The target is IrrE N-terminal-like domain-containing protein.

Target sequence: MDSAFIHQAANELVQTAGTRNIKQIARSCSLDISETSRIKDMLGLLSLYFDKPLILINRQLDKQTKQMVCGYALGHYLEHQLLMDLHTLNKFLTIKDKHILLYEHNAFTSHLMLDSDEVYQMTKRGLDAGQISAAKRIHLNLVLVKLLELHHLGYDLRHYHAQHHAFIKQFNLPAHFQFDSIAAI

Starting minibinder: MTLEEFIDSDIEVNVSLARTDHWTTFFIRDPDGNPQPMLFFSTEAVADLTNPTGDELREKFRS

The two are predicted to dock like this:
Amino acid sequence: MDSAFIHQAANELVQTAGTRNIKQIARSCSLDISETSRIKDMLGLLSLYFDKPLILINRQLDKQTKQMVCGYALGHYLEHQLLMDLHTLNKFLTIKDKHILLYEHNAFTSHLMLDSDEVYQMTKRGLDAGQISAAKRIHLNLVLVKLLELHHLGYDLRHYHAQHHAFIKQFNLPAHFQFDSIAAI
Amino acid sequence: MTLEEFIDSDIEVNVSLARTDHWTTFFIRDPDGNPQPMLFFSTEAVADLTNPTGDELREKFRS
Repeated sequence: MDSAFIHQAANELVQTAGTRNIKQIARSCSLDISETSRIKDMLGLLSLYFDKPLILINRQLDKQTKQMVCGYALGHYLEHQLLMDLHTLNKFLTIKDKHILLYEHNAFTSHLMLDSDEVYQMTKRGLDAGQISAAKRIHLNLVLVKLLELHHLGYDLRHYHAQHHAFIKQFNLPAHFQFDSIAAI
Repeated sequence: MTLEEFIDSDIEVNVSLARTDHWTTFFIRDPDGNPQPMLFFSTEAVADLTNPTGDELREKFRS
């Protein structure tokens, strides 16, 4: 798991697309994006059927959840496209490391949608994750991942009082990737 | 295989999953091993599926 590599790849894509809007970024990658009301309990899907890649999103989801699903699907698509370019990175992934893979797709999405220096400055102003989520109109879970990624990227977050959150714990990350060393005991 | 083809058929498929506390992703492969749709669910909605067959997964779309 390489936060610096994922961060650089996401920022390069943002530069190429000229935007941090997740739907516009996906379109710049030649992905078709549609919504459907057919799938009551499903969040979305990624289809690689023939040469017509498609992201399908549940129309009933709120806007922030739709963004998160779109970014997650985009991360999976780019992993398939970049497999040949990132072959050595994928050699470290095993079946037991699928939780790390899911984290990496959320990390990628957070880097696409949120500028690192901007989020860092928001923490310096005393904003917590919920306040950043509200201000940026980005799903709380992506902000949580972004803040953890800032720590991995070497940002000085000693001023930030991280709260334990079940969403981050679900990834079973190694201890050196977690906020616990920063958070109050 | 399209989502509609998967749902409306009895085609034998291989299903695997990656599960977190919040999201579950199903990976579907046809008998030839070709890549197929990845389906994203909230984990709560599919908590009962731990090692589903294709038919067990199809049932989530039939209710």

All structures and binding outcomes here are computed predictions, and none has been measured.

With M38->V, in strand 3, the binder is predicted to hold the target about as firmly as the starting design, which remains the incumbent. Methionine lies against target L46, H76 and H80. Valine packs only on H76 but keeps the backbone hydrogen bond to L46, suggesting that methionine's longer reach is dispensable.

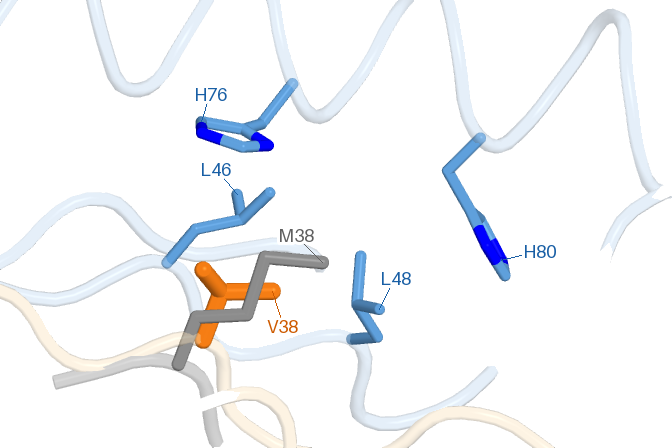
M38->V, with the old side chain in gray, the new one in orange, and target L46, L48, H76 and H80 in blue. Throughout, dashed lines are the polar contacts of just the one model drawn; the text counts only contacts that most of the models share.

In simulations, the variant with M38->L and F41->K is predicted to bind less favorably than the incumbent. Both edits fall in strand 3, where M38 covers target L46, H76 and H80, and F41 rests on target D41 and M42. The variant has no reliable pose, so its contacts are unknown, and neither edit can be blamed alone.

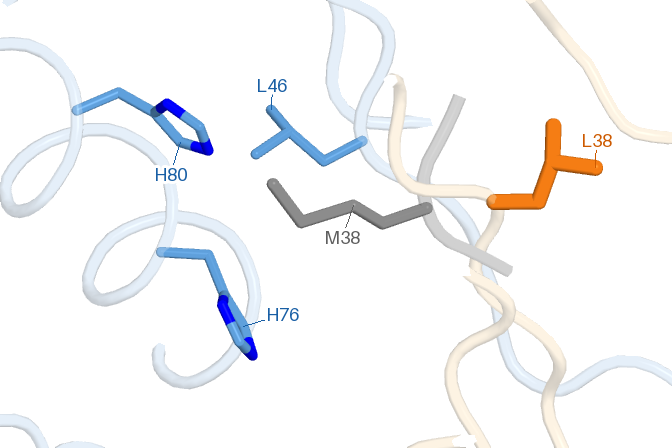
M38->L, with the variant laid onto the incumbent's pose beside target L46, H76 and H80.

The binder with D21->L and F40->W roughly matches the incumbent in predicted binding and is set aside. Its loop residue L21 keeps the backbone hydrogen bond to target Q170 and adds packing on A166. In strand 3, tryptophan preserves the backbone pairing with target L43 and G44, gaining packing on L43 and L46 but leaving H76. Binder T20, T25 and F27 also lose contacts, so gains and losses may cancel.

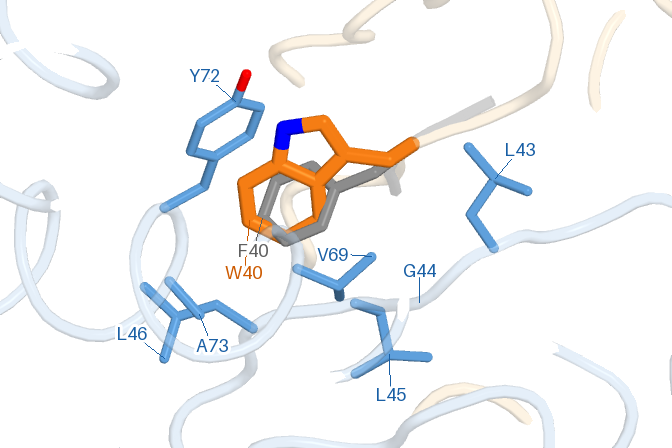
F40->W among target L43, G44, L45, L46, Y72 and A73.

In the S42->L variant, the computed interaction with the target is weakened. The serine, in strand 3, only grazes target L43. Leucine might be too large for this spot, but the model cannot place the variant with confidence, so there are no contacts to test that idea.

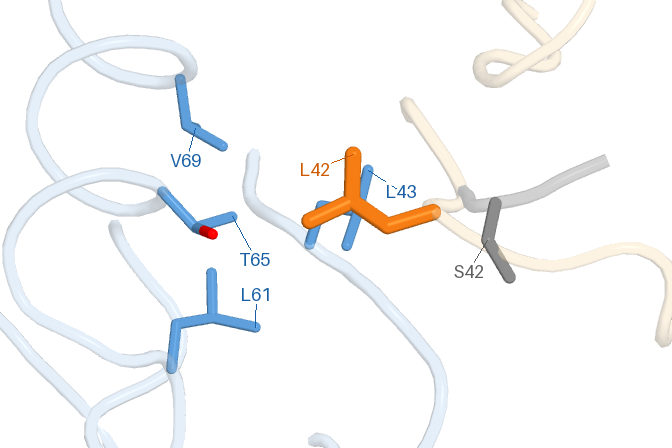
S42->L, superimposed on the incumbent's pose near target L43, L61, T65 and V69.

One would expect the variant with L3->F and M38->G to bind more weakly than the incumbent. Binder L3, in helix 1, normally leans on target L45, while M38 sits over target L46, H76 and H80. Glycine removes that side chain and generally makes strands less stable, while phenylalanine needs more room than leucine. Either could contribute, and no dependable pose emerges.

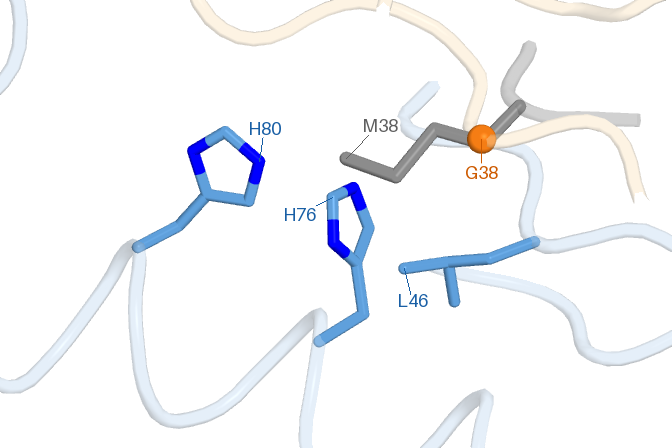
M38->G beside target L46, H76 and H80.

When W23->E is modeled, the complex is stabilized, and this variant becomes the incumbent. Tryptophan, in strand 2, packs against target L43, M68, V69 and Y72. Glutamate still touches L43 and forms a hydrogen bond to Y72. Elsewhere, binder S16 and A18 gain contacts with target K98 and H99, and binder R29 bonds to target T94, although binder T20, T25 and M38 lose contacts. Removing the bulky ring may let the binder settle more comfortably.

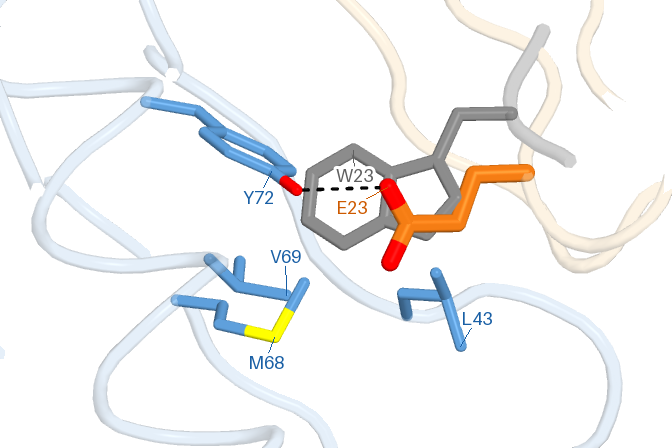
W23->E with target L43, M68, V69 and Y72.

With M1->Y, the binder is predicted to hold the target less firmly. Either residue at this terminal position makes a backbone hydrogen bond to target S47, so the local contact does not explain the result. The cost may lie elsewhere, since binder R29 loses its packing on target N90 and its hydrogen bond to T94.

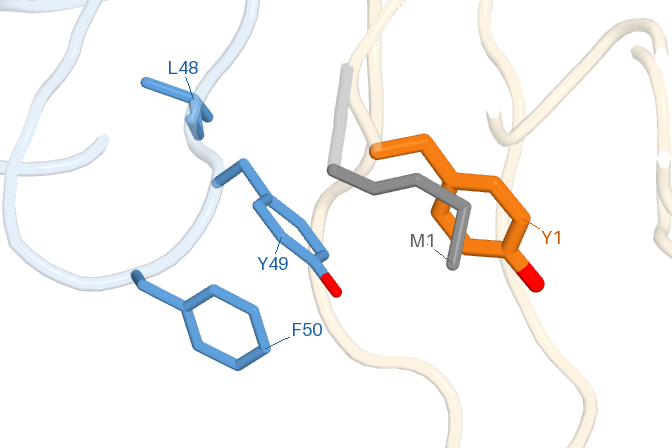
M1->Y near target L48, Y49 and F50.

In simulations, the P35->A variant is predicted to bind less favorably than the incumbent. Proline, in the loop before strand 3, nestles against target L48 and L86, whereas alanine merely brushes L48. Binder S16 and A18 also lose their respective contacts with target K98 and H99. The proline ring plausibly supplies both nonpolar surface and a stiff entry into the strand.

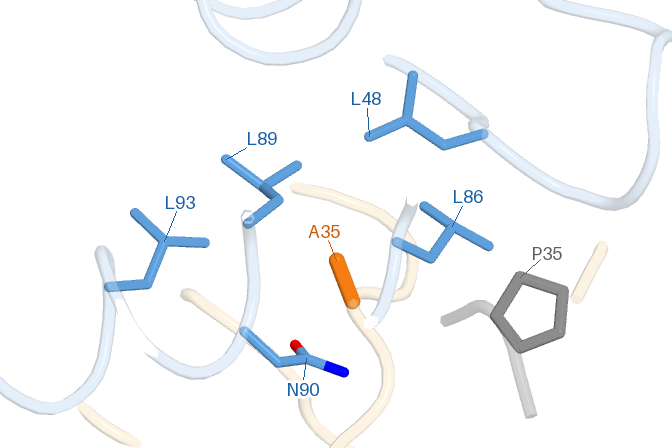
P35->A, with the old binder laid onto the new pose near target L48, L86, L89, N90 and L93.

The binder with P37->L is predicted to outbind the incumbent by a wide margin and takes its place. Proline hardly reaches target L46, while leucine packs against S47. Proline also lacks an amide hydrogen and fits poorly within strands, so replacing it may help strand 3 lie along the target's strand.

The binder's loop at positions 20 to 22 changes contacts too. T20 gains packing on target H99, and both T20 and H22 hydrogen-bond to target Q170 in place of D21. Binder S16 and A18 give up contacts with target K98 and H99, respectively.

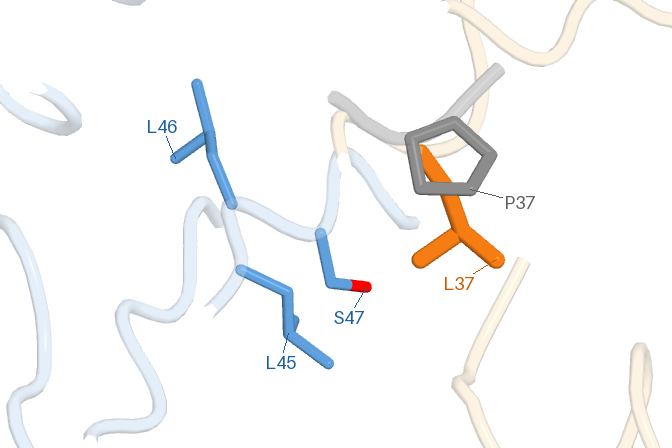
P37->L alongside target L45, L46 and S47.

In the variant with M38->I and S42->P, the computed interaction is strengthened, and both edits are carried forward. Isoleucine retains methionine's backbone bond to target L46 and its packing on L46 and H76, and its branched shape generally suits strands. Proline sits against target L43, which serine scarcely touches, and may steady the end of strand 3. Because the edits arrive together, neither can take the credit alone.

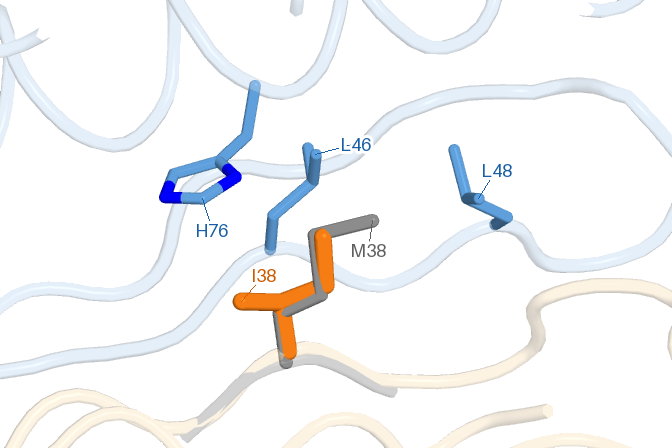
M38->I with target L46, L48 and H76.

One would expect the T20->R variant to bind far more weakly than the incumbent. This loop threonine fits among target H99, L102, Q170 and F171 and hydrogen-bonds to Q170. Arginine keeps only the packing on L102 and Q170, and nearby binder H22 loses contacts with target A166 and Q170. A long, charged side chain seems to unsettle a loop that a small, polar one holds close.

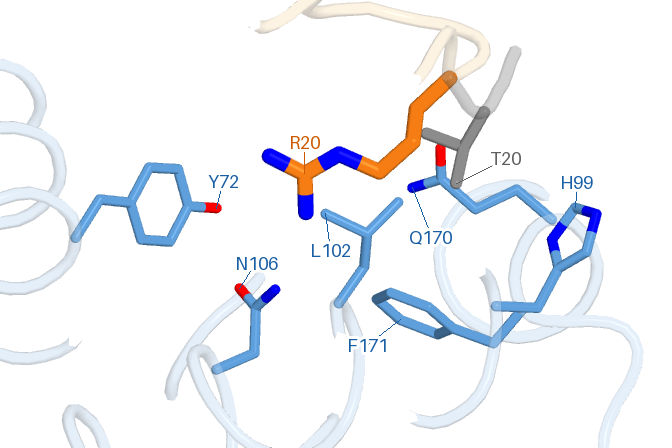
T20->R among target H99, L102, Q170 and F171.

When L39->R is modeled, the complex is greatly destabilized. Leucine, in strand 3, covers the nonpolar target residues M42 and L45. With arginine the pose shifts, and the new residue pairs with the backbone of target L46 and hydrogen-bonds to H76. Binder M1, L3 and F61 lose their respective contacts with target S47, L45 and M42. The new polar bonds apparently cannot repay the loss of a hydrophobic cluster.

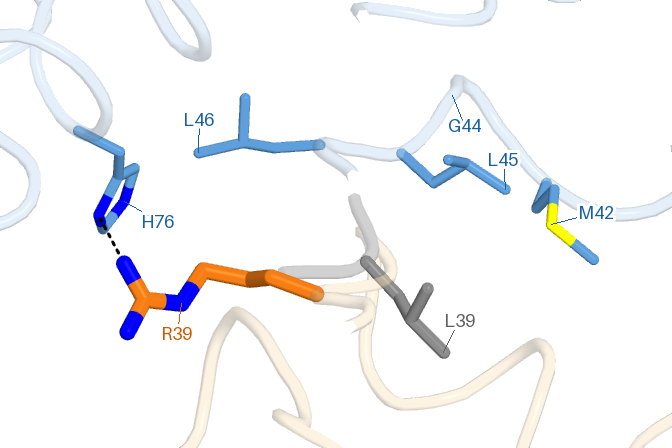
L39->R with target M42, G44, L45, L46 and H76.

With E23->M, the binder is predicted to hold the target about as firmly, so glutamate stays. In the incumbent, this strand 2 residue hydrogen-bonds to target Y72 and N106 and lies against Y72 and F167. Methionine instead packs on target L43 and Y72, while binder T20 and H22 shed some contacts. Since an uncharged residue does as well, the earlier gain from W23->E may owe more to size and flexibility than to charge.

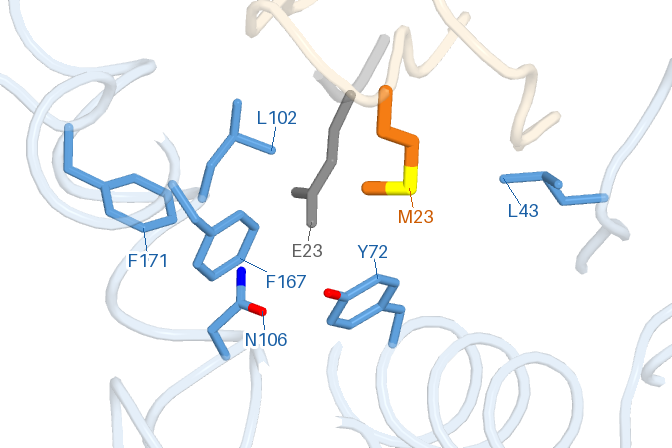
E23->M among target L43, Y72, N106 and F167.

In simulations, the variant with L3->I and I38->V is predicted to bind about as favorably as the incumbent, and neither edit is kept. In helix 1, isoleucine stays on target L45 but no longer reaches M42. In strand 3, valine preserves the backbone bond to target L46 and the packing on L46 and H76. Both sites appear to tolerate these modest aliphatic exchanges.

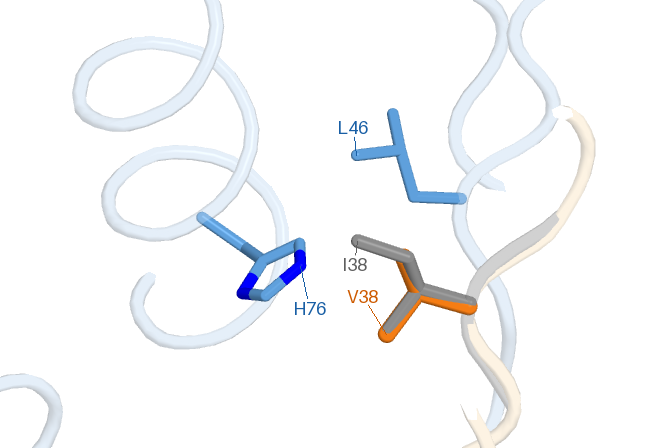
I38->V beside target L46 and H76.

The binder with E4->S roughly matches the incumbent in predicted binding and is not adopted. Glutamate, in helix 1, forms a salt bridge with target R38, whereas serine makes no lasting contact. The bridge evidently adds little, perhaps because water competes well for both charges.

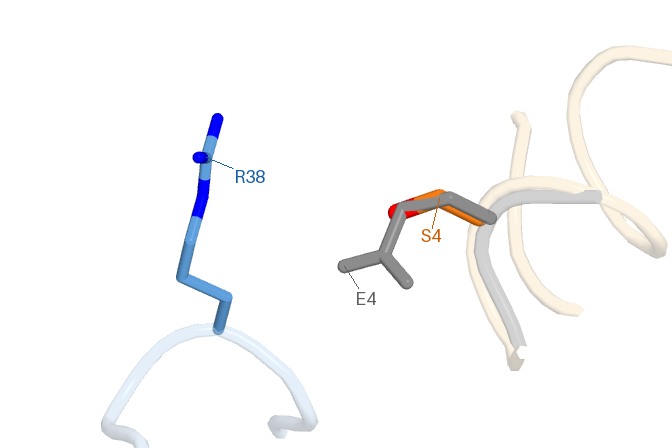
E4->S near target R38.

In the S16->N variant, the computed interaction is essentially preserved, and the incumbent stands. Neither residue at this strand 1 position touches the target consistently, which probably explains why one small polar side chain can replace another.

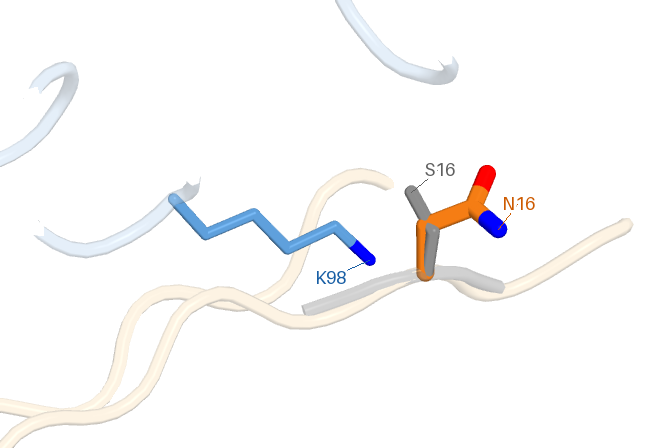
S16->N near target K98.

The best design overall carries W23->E, P37->L, M38->I and S42->P, and is predicted to bind far better than the start.

Final sequence: MTLEEFIDSDIEVNVSLARTDHETTFFIRDPDGNPQLILFFPTEAVADLTNPTGDELREKFRS

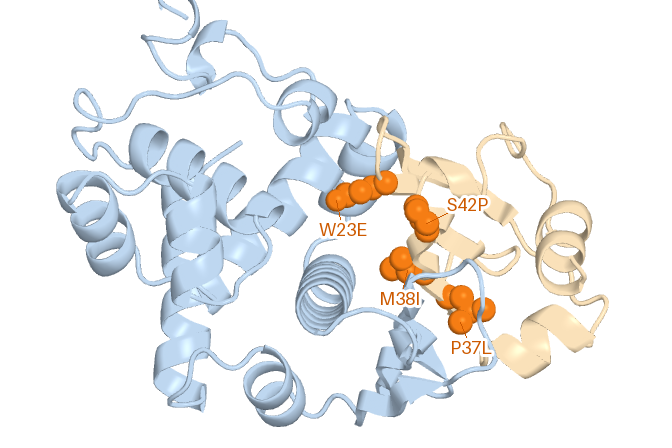
The final complex, with the target in pale blue, the binder in pale orange, and side chains that differ from the start as orange spheres.

Against this target, the predictions favor a binder whose strand 3 pairs with the target's backbone, through binder positions 36, 38 and 40 and target L48, L46, G44 and L43. Along that binder strand, they prefer leucine to proline at 37 and a hydrophobic residue at 39, which joins binder L3, F41 and F61 around target M42 and L45. An aromatic ring at binder 40 covers target Y72 and A73. Isoleucine at 38 together with proline at 42 is favored, and valine also serves at 38.

Elsewhere on the binder, the predictions favor proline at 35, compact threonine at 20 against target Q170, and glutamate or methionine over tryptophan at 23. Positions 4 and 16 tolerate the polar replacements tried. The clearest things to avoid are arginine at 20 or 39 and proline at 37, followed by tyrosine at 1, alanine at 35 and leucine at 42. M38->L with F41->K, and L3->F with M38->G, are disfavored as pairs, with the share of each edit unresolved.